Point mutations in a minibinder against a Flavobacterium GOLD domain-containing protein

The target was a GOLD domain-containing protein from Flavobacterium, possibly a single domain of it.

Target sequence: MKKIFLVLISFALLTSCANDDNASESCLSYSEAYVDTVEAIETADAIGFPFKVSFTVLNGCGDFGSFEETVAGNVVTVNVIAKYEGCICTEALEIKEAVYSFKPTTPGTYTLRFRTSEDTFITETVTAE

Starting minibinder sequence: NFRRMSRSERNRRLREILRILDDMRAIVLDMLRRLRGQRSGEAMQMKAELEMILHGLIMRKARVHLMLQQ

The predicted pose of the binder on its target:
Amino acid sequence: MKKIFLVLISFALLTSCANDDNASESCLSYSEAYVDTVEAIETADAIGFPFKVSFTVLNGCGDFGSFEETVAGNVVTVNVIAKYEGCICTEALEIKEAVYSFKPTTPGTYTLRFRTSEDTFITETVTAE
Amino acid sequence: NFRRMSRSERNRRLREILRILDDMRAIVLDMLRRLRGQRSGEAMQMKAELEMILHGLIMRKARVHLMLQQ
Repeated sequence: MKKIFLVLISFALLTSCANDDNASESCLSYSEAYVDTVEAIETADAIGFPFKVSFTVLNGCGDFGSFEETVAGNVVTVNVIAKYEGCICTEALEIKEAVYSFKPTTPGTYTLRFRTSEDTFITETVTAE
Repeated sequence: NFRRMSRSERNRRLREILRILDDMRAIVLDMLRRLRGQRSGEAMQMKAELEMILHGLIMRKARVHLMLQQ
């Protein structure tokens, strides 16, 4: 516990002073946001398999945009697309949440992969009856 | 060369940091899962501490990703 906390403090000094203004003339942009946490939502009435997904946006204009799925057999890769709206944005990293509902059409065991970096994932296993 | 790391070398080191942060996050999430349903004062205090640590891991990871976009 305390050793993990101390390592986290030492990384606080890796801050970048990049402060680019939102330069888009449309003041609307989209980009992938990496997933931070995934938590299955347990509800008796859910259709499908809902998950609470948290992700980080890079400034105060960012919020949830959409989920993008890529399917390969029983492996489903899920990416979060953040939407940035606004011409003047605070330079604040913010954590946002959205619900991803997985709705398989056939029975089977599925592996959901929520992208957490360019080449890493959080995986969840879903067994559909 | 003492002047600067190459972009490739810098990014390699940043990705190593991301791997360490991901490992720590997995440990913290596992500990939170083990505490699920426990309602003692000690368990609730530890959950609060773990959630603070988790938030810090998330924010540091986001900063490293921002640096990688440079």

All structures and effects on binding were computed, not measured.

The mutation H55K, in the binder's second helix, was predicted to weaken binding. His55 had only grazed target Ile95, yet the lysine variant could not be placed reliably on the target. So marginal a contact did not explain the loss, and the starting design remained the baseline.

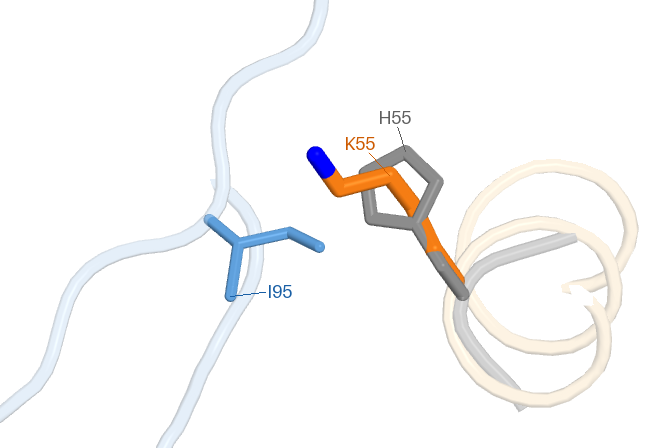
H55K beside target Ile95, with the old side chain in gray, the new one in orange and target residues in blue. Throughout, dashed lines are the polar contacts of just the one model drawn; the description keeps to bonds found in a majority of the models.

L29Q, in the first helix, was expected to give a much stronger binder and became the baseline. Leucine had only brushed target Thr37, whereas glutamine packed against it, perhaps because an amide suited this polar strand. The binder also shifted: its Lys61 gained a hydrogen bond to the backbone of target Val35 and a salt bridge with target Asp36, while its Arg25 exchanged a hydrogen bond to the Asp36 backbone for contact with target Ile122.

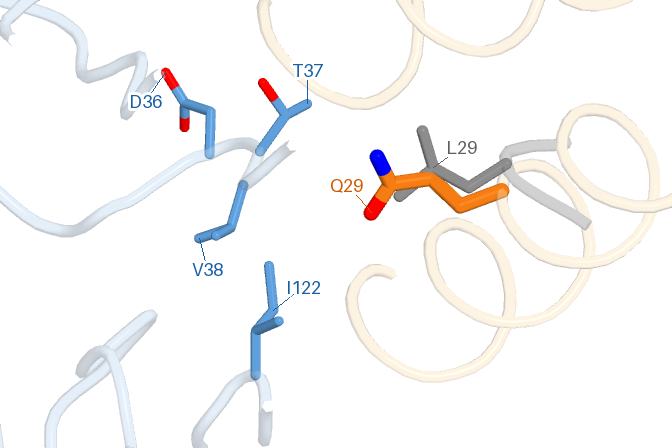
L29Q with target Asp36, Thr37, Val38 and Ile122.

D23G was computed to be favorable and was carried forward. Neither residue at this first-helix position touched the target consistently, but binder Arg19, Lys61 and His65 gained contacts with target Asp119, Tyr34 and Leu58, respectively. The benefit was presumably indirect, possibly from removing a negative charge near an acidic target.

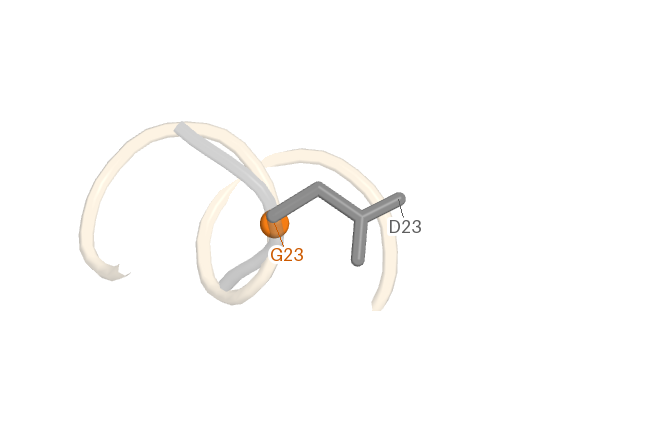
D23G, with no target residue close enough to be drawn.

With R25M, predicted binding was far weaker than for the baseline. Arg25, in the first helix, had rested against target Ile122, and the methionine variant had no dependable binding mode. A greasy side chain was apparently no substitute for arginine so close to target Asp36.

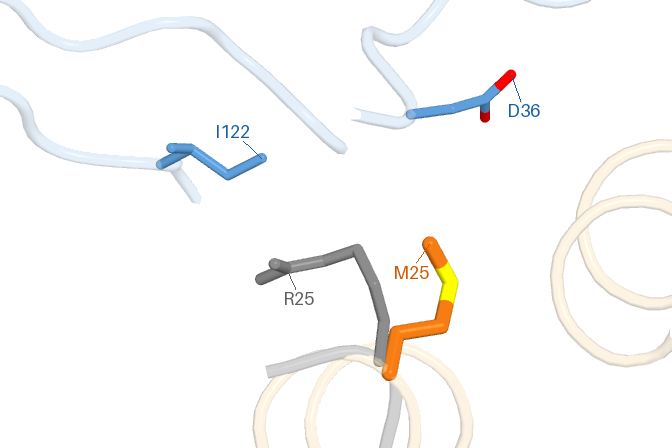
R25M laid onto the baseline pose, with target Asp36 and Ile122.

L66D was predicted to be very harmful. Leu66, in the second helix, had lain against target Leu58, and with aspartate the complex could not be modelled confidently. Setting a carboxylate against this hydrophobic loop residue was probably costly.

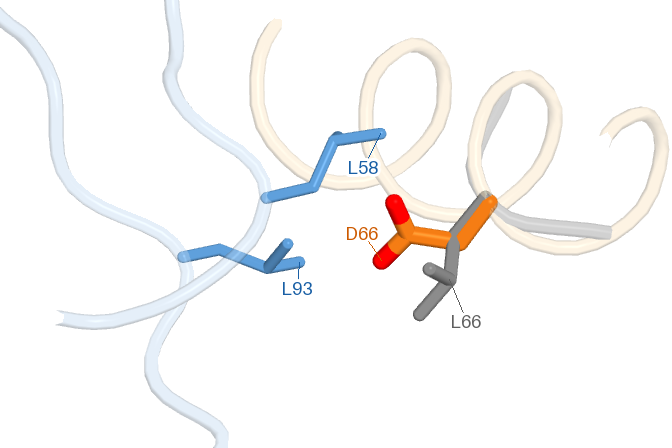
L66D laid onto the baseline pose, with target Leu58 and Leu93.

D22E, in the first helix, was predicted to strengthen binding and joined L29Q+D23G in the baseline. Aspartate had hydrogen-bonded to target Thr116 and touched target Thr120. Glutamate did the same and also packed against Thr116, suggesting that its extra methylene improved the fit. Binder Leu18 met target Ser117, and binder Arg25 settled against target Asp36 and regained its backbone hydrogen bond, although binder Arg19 lost its packing against target Asp119.

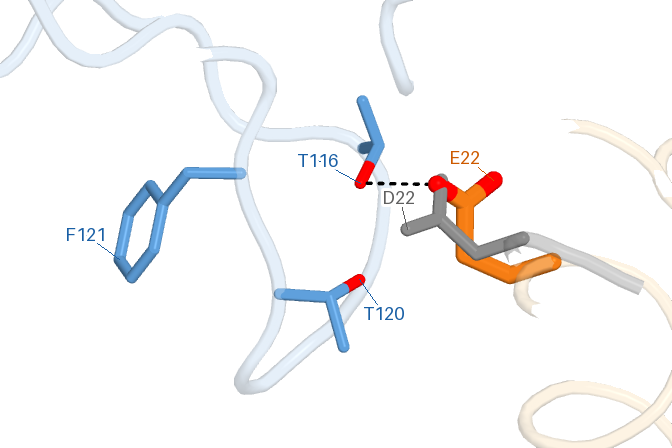
D22E with target Thr116, Thr120 and Phe121.

The A62R variant was expected to be a much weaker binder. Ala62, in the second helix, had nestled against target Thr56 and Leu93, and arginine left the binder without a convincing placement. The site likely had no room for a long, charged side chain.

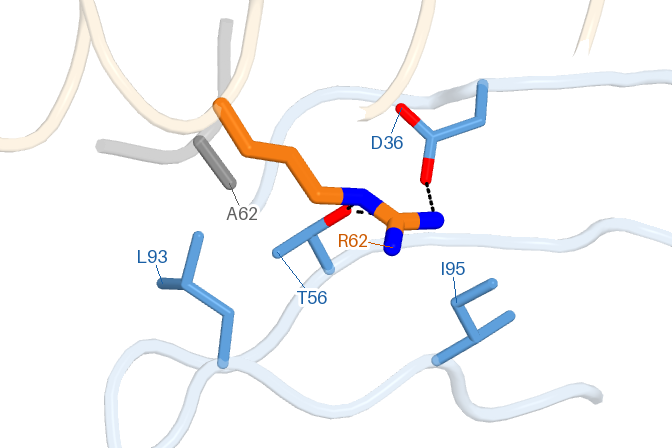
A62R with target Asp36, Thr56, Leu93 and Ile95.

E22M was computed to be strongly unfavorable. Methionine still lay against target Thr116 but lacked glutamate's hydrogen bond to it and no longer touched target Thr120. Binder Leu18, Arg25 and His65 also lost contacts. Length without a carboxylate seemed insufficient here.

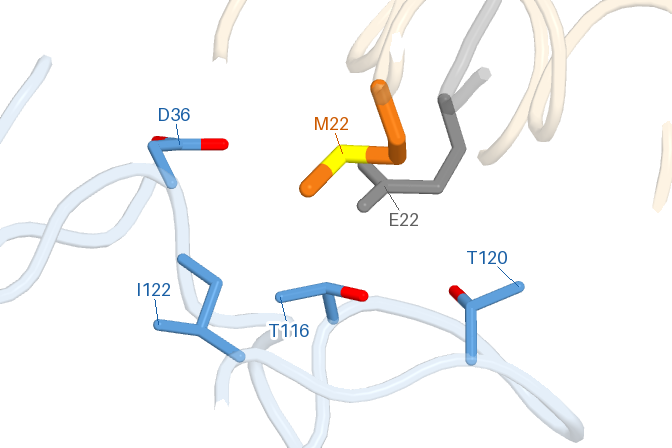
E22M with target Asp36, Thr116, Thr120 and Ile122.

In the loop between the binder's helices, R36N was predicted to weaken binding greatly. Arg36 had formed a salt bridge with target Glu39, and no reliable pose emerged for the variant. Asparagine, short and neutral, presumably could not replace that charge pairing.

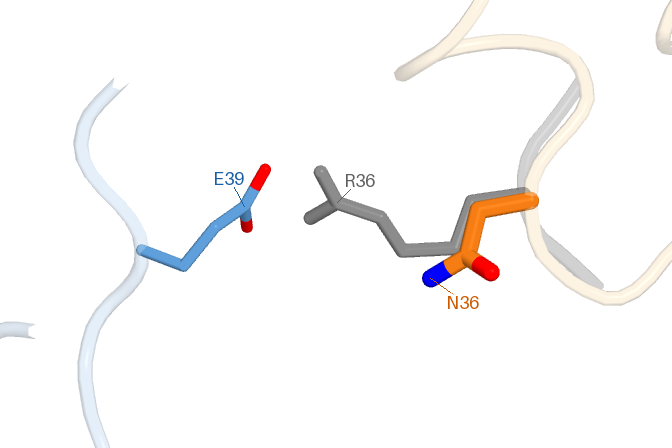
R36N laid onto the baseline pose, with target Glu39.

Q29L restored the original residue, and predicted binding was much weaker. Where glutamine had sat against target Thr37, leucine merely skimmed it and target Asp36 and Ile122. The salt bridge between binder Arg36 and target Glu39 also disappeared. The preference for glutamine thus held in a second sequence background.

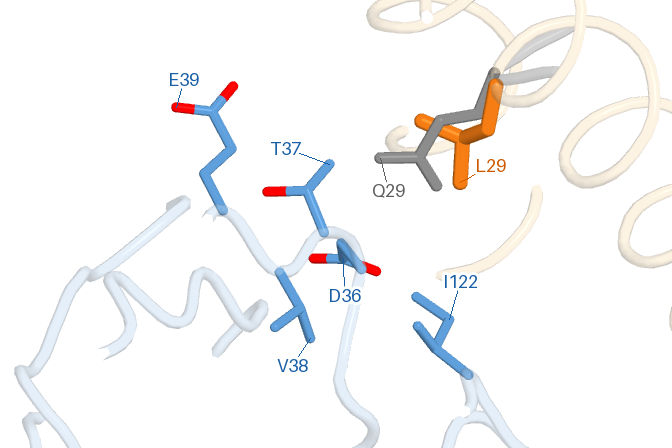
Q29L with target Asp36, Thr37, Val38, Glu39 and Ile122.

L54D, in the second helix, was predicted to be highly harmful. Leucine had touched target Thr37 only lightly, and aspartate made no lasting contact. Binder Glu22 lost its hydrogen bond to target Thr116, and binder Leu18 and Arg25 lost packing. These first-helix changes suggested that Leu54 helped hold the helices in position.

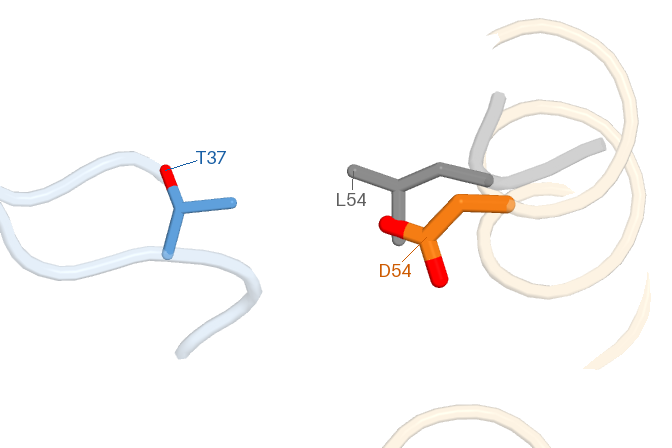
L54D with target Thr37.

Near the binder's C-terminus, Q69R was computed to be unfavorable. Glutamine had only just reached target Leu58, whereas arginine packed against it and hydrogen-bonded to target Ser31. The added contacts left the outcome unexplained.

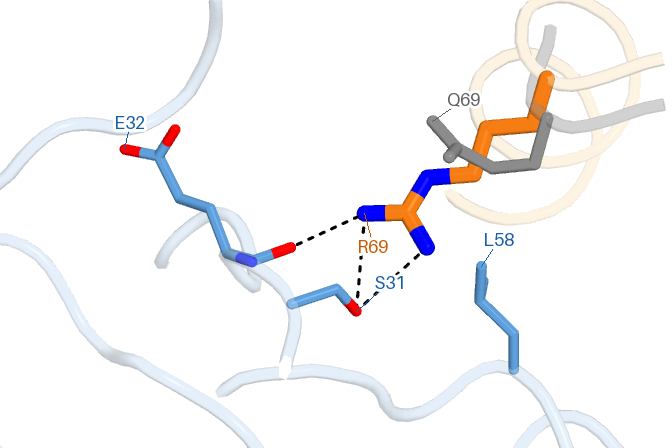
Q69R with target Ser31, Glu32 and Leu58.

R25T was expected to yield a far weaker binder. In this baseline, Arg25 had lain against target Asp36 and Ile122 and hydrogen-bonded to the Asp36 backbone. The threonine variant found no trustworthy pose, probably because this side chain, though polar, lacked arginine's reach and guanidinium group.

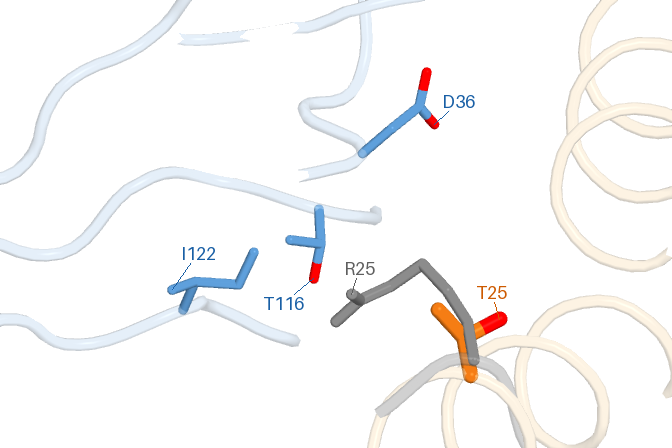
R25T laid onto the baseline pose, with target Asp36, Thr116 and Ile122.

L18I, in the first helix, was predicted to be harmless, with binding about unchanged, and was not adopted. Isoleucine touched target Ser117 more lightly than leucine had. Binder Arg25 lost its hold on target Asp36, while binder Arg19 gained packing against target Asp119, which may have compensated.

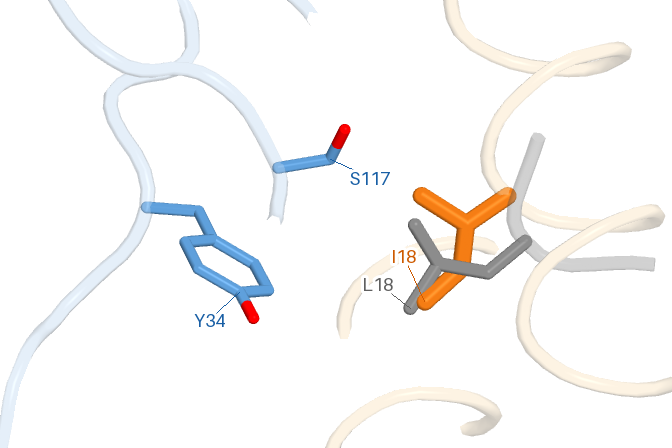
L18I with target Tyr34 and Ser117.

For K61R, in the second helix, predicted binding was much weaker. Arginine retained lysine's hydrogen bonds to the backbone of target Val35 and Thr116 and formed a salt bridge with target Asp36, but it no longer lay against target Tyr34. Binder Glu22 lost its grip on Thr116, and binder Leu18 left target Ser117. The bulkier group may have crowded these first-helix contacts.

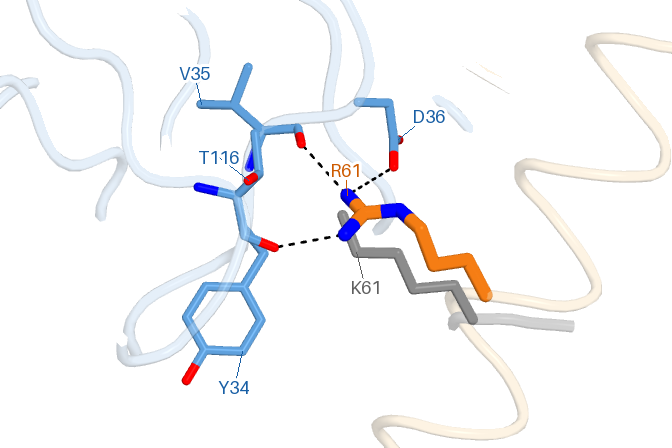
K61R with target Tyr34, Val35, Asp36 and Thr116.

R25K was predicted to weaken binding considerably. Lysine preserved the charge and the hydrogen bond to the backbone of target Asp36, but not the packing against Asp36 and target Ile122. Binder Arg36 also lost its salt bridge with target Glu39. Together with the methionine and threonine variants, this pointed to a need for arginine's broad, flat guanidinium group.

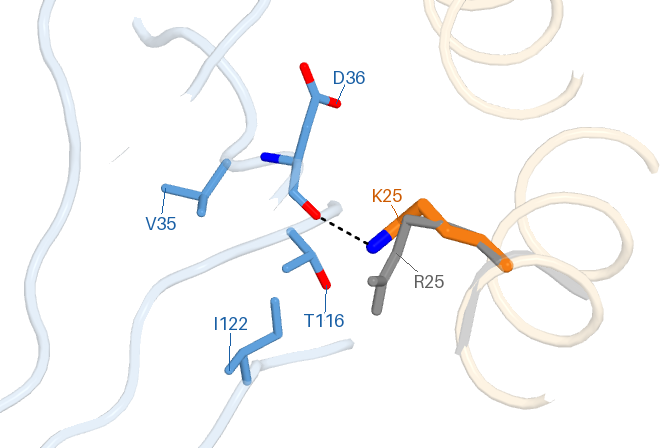
R25K with the baseline binder laid onto the new pose, showing target Val35, Asp36, Thr116 and Ile122.

E22R was computed to be very unfavorable. Arginine touched target Thr120 but lost glutamate's hydrogen bond and packing with target Thr116. Binder Arg19 lost its salt bridge with target Asp119, and binder Arg25 its hydrogen bond to target Asp36, despite new packing along the second helix. Glutamate may have both anchored Thr116 and balanced these neighboring arginines.

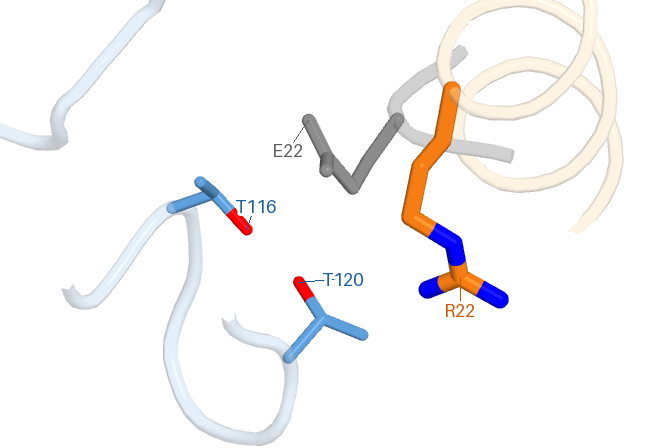
E22R with target Thr116 and Thr120.

The best design overall was therefore D22E+D23G+L29Q. Its interface was modelled with confidence, and it was expected to be a much stronger binder than the starting design.

Final minibinder sequence: NFRRMSRSERNRRLREILRILEGMRAIVQDMLRRLRGQRSGEAMQMKAELEMILHGLIMRKARVHLMLQQ

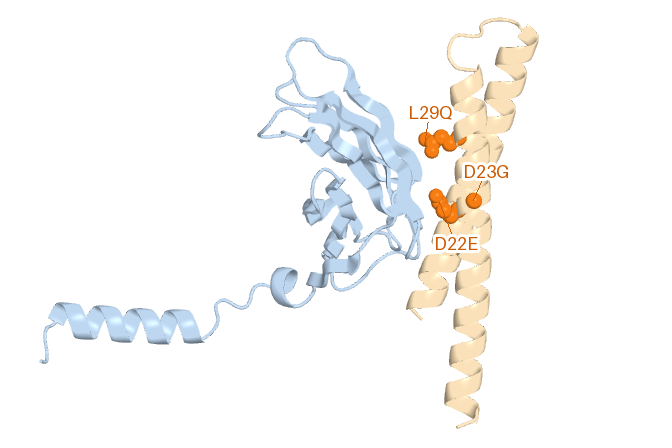
The final complex, with the target in pale blue, the binder in pale orange and the side chains that differ from the start as orange spheres.

Along the first helix and loop, the predictions favored specific polar side chains: Glu22 at target Thr116 and Thr120, Arg25 across target Asp36 and Ile122, Gln29 against target Thr37, and Arg36 paired with target Glu39. Binder Arg15 and Arg19 formed salt bridges with target Glu118 and Asp119, although neither was varied. Position 18 accepted leucine or isoleucine, and position 23 did better with glycine than aspartate.

Along the second helix, they favored Lys61 at the backbone of target Val35 and Thr116, a small residue at position 62 against target Thr56 and Leu93, and leucine at 54 and at 66, the latter facing target Leu58. Binder Ile58, Met59, Arg63 and His65, all untested, completed the packing around target Tyr34, Leu58, Leu93 and Ile95.

The predictions disfavored aspartate in place of Leu54 or Leu66, bulk at 62, loss of the carboxylate at 22, and added positive charge at 55 or 69, despite the acidic target. Even exchanging lysine and arginine at 25 or 61 was predicted to be costly, suggesting that side-chain shape mattered alongside charge.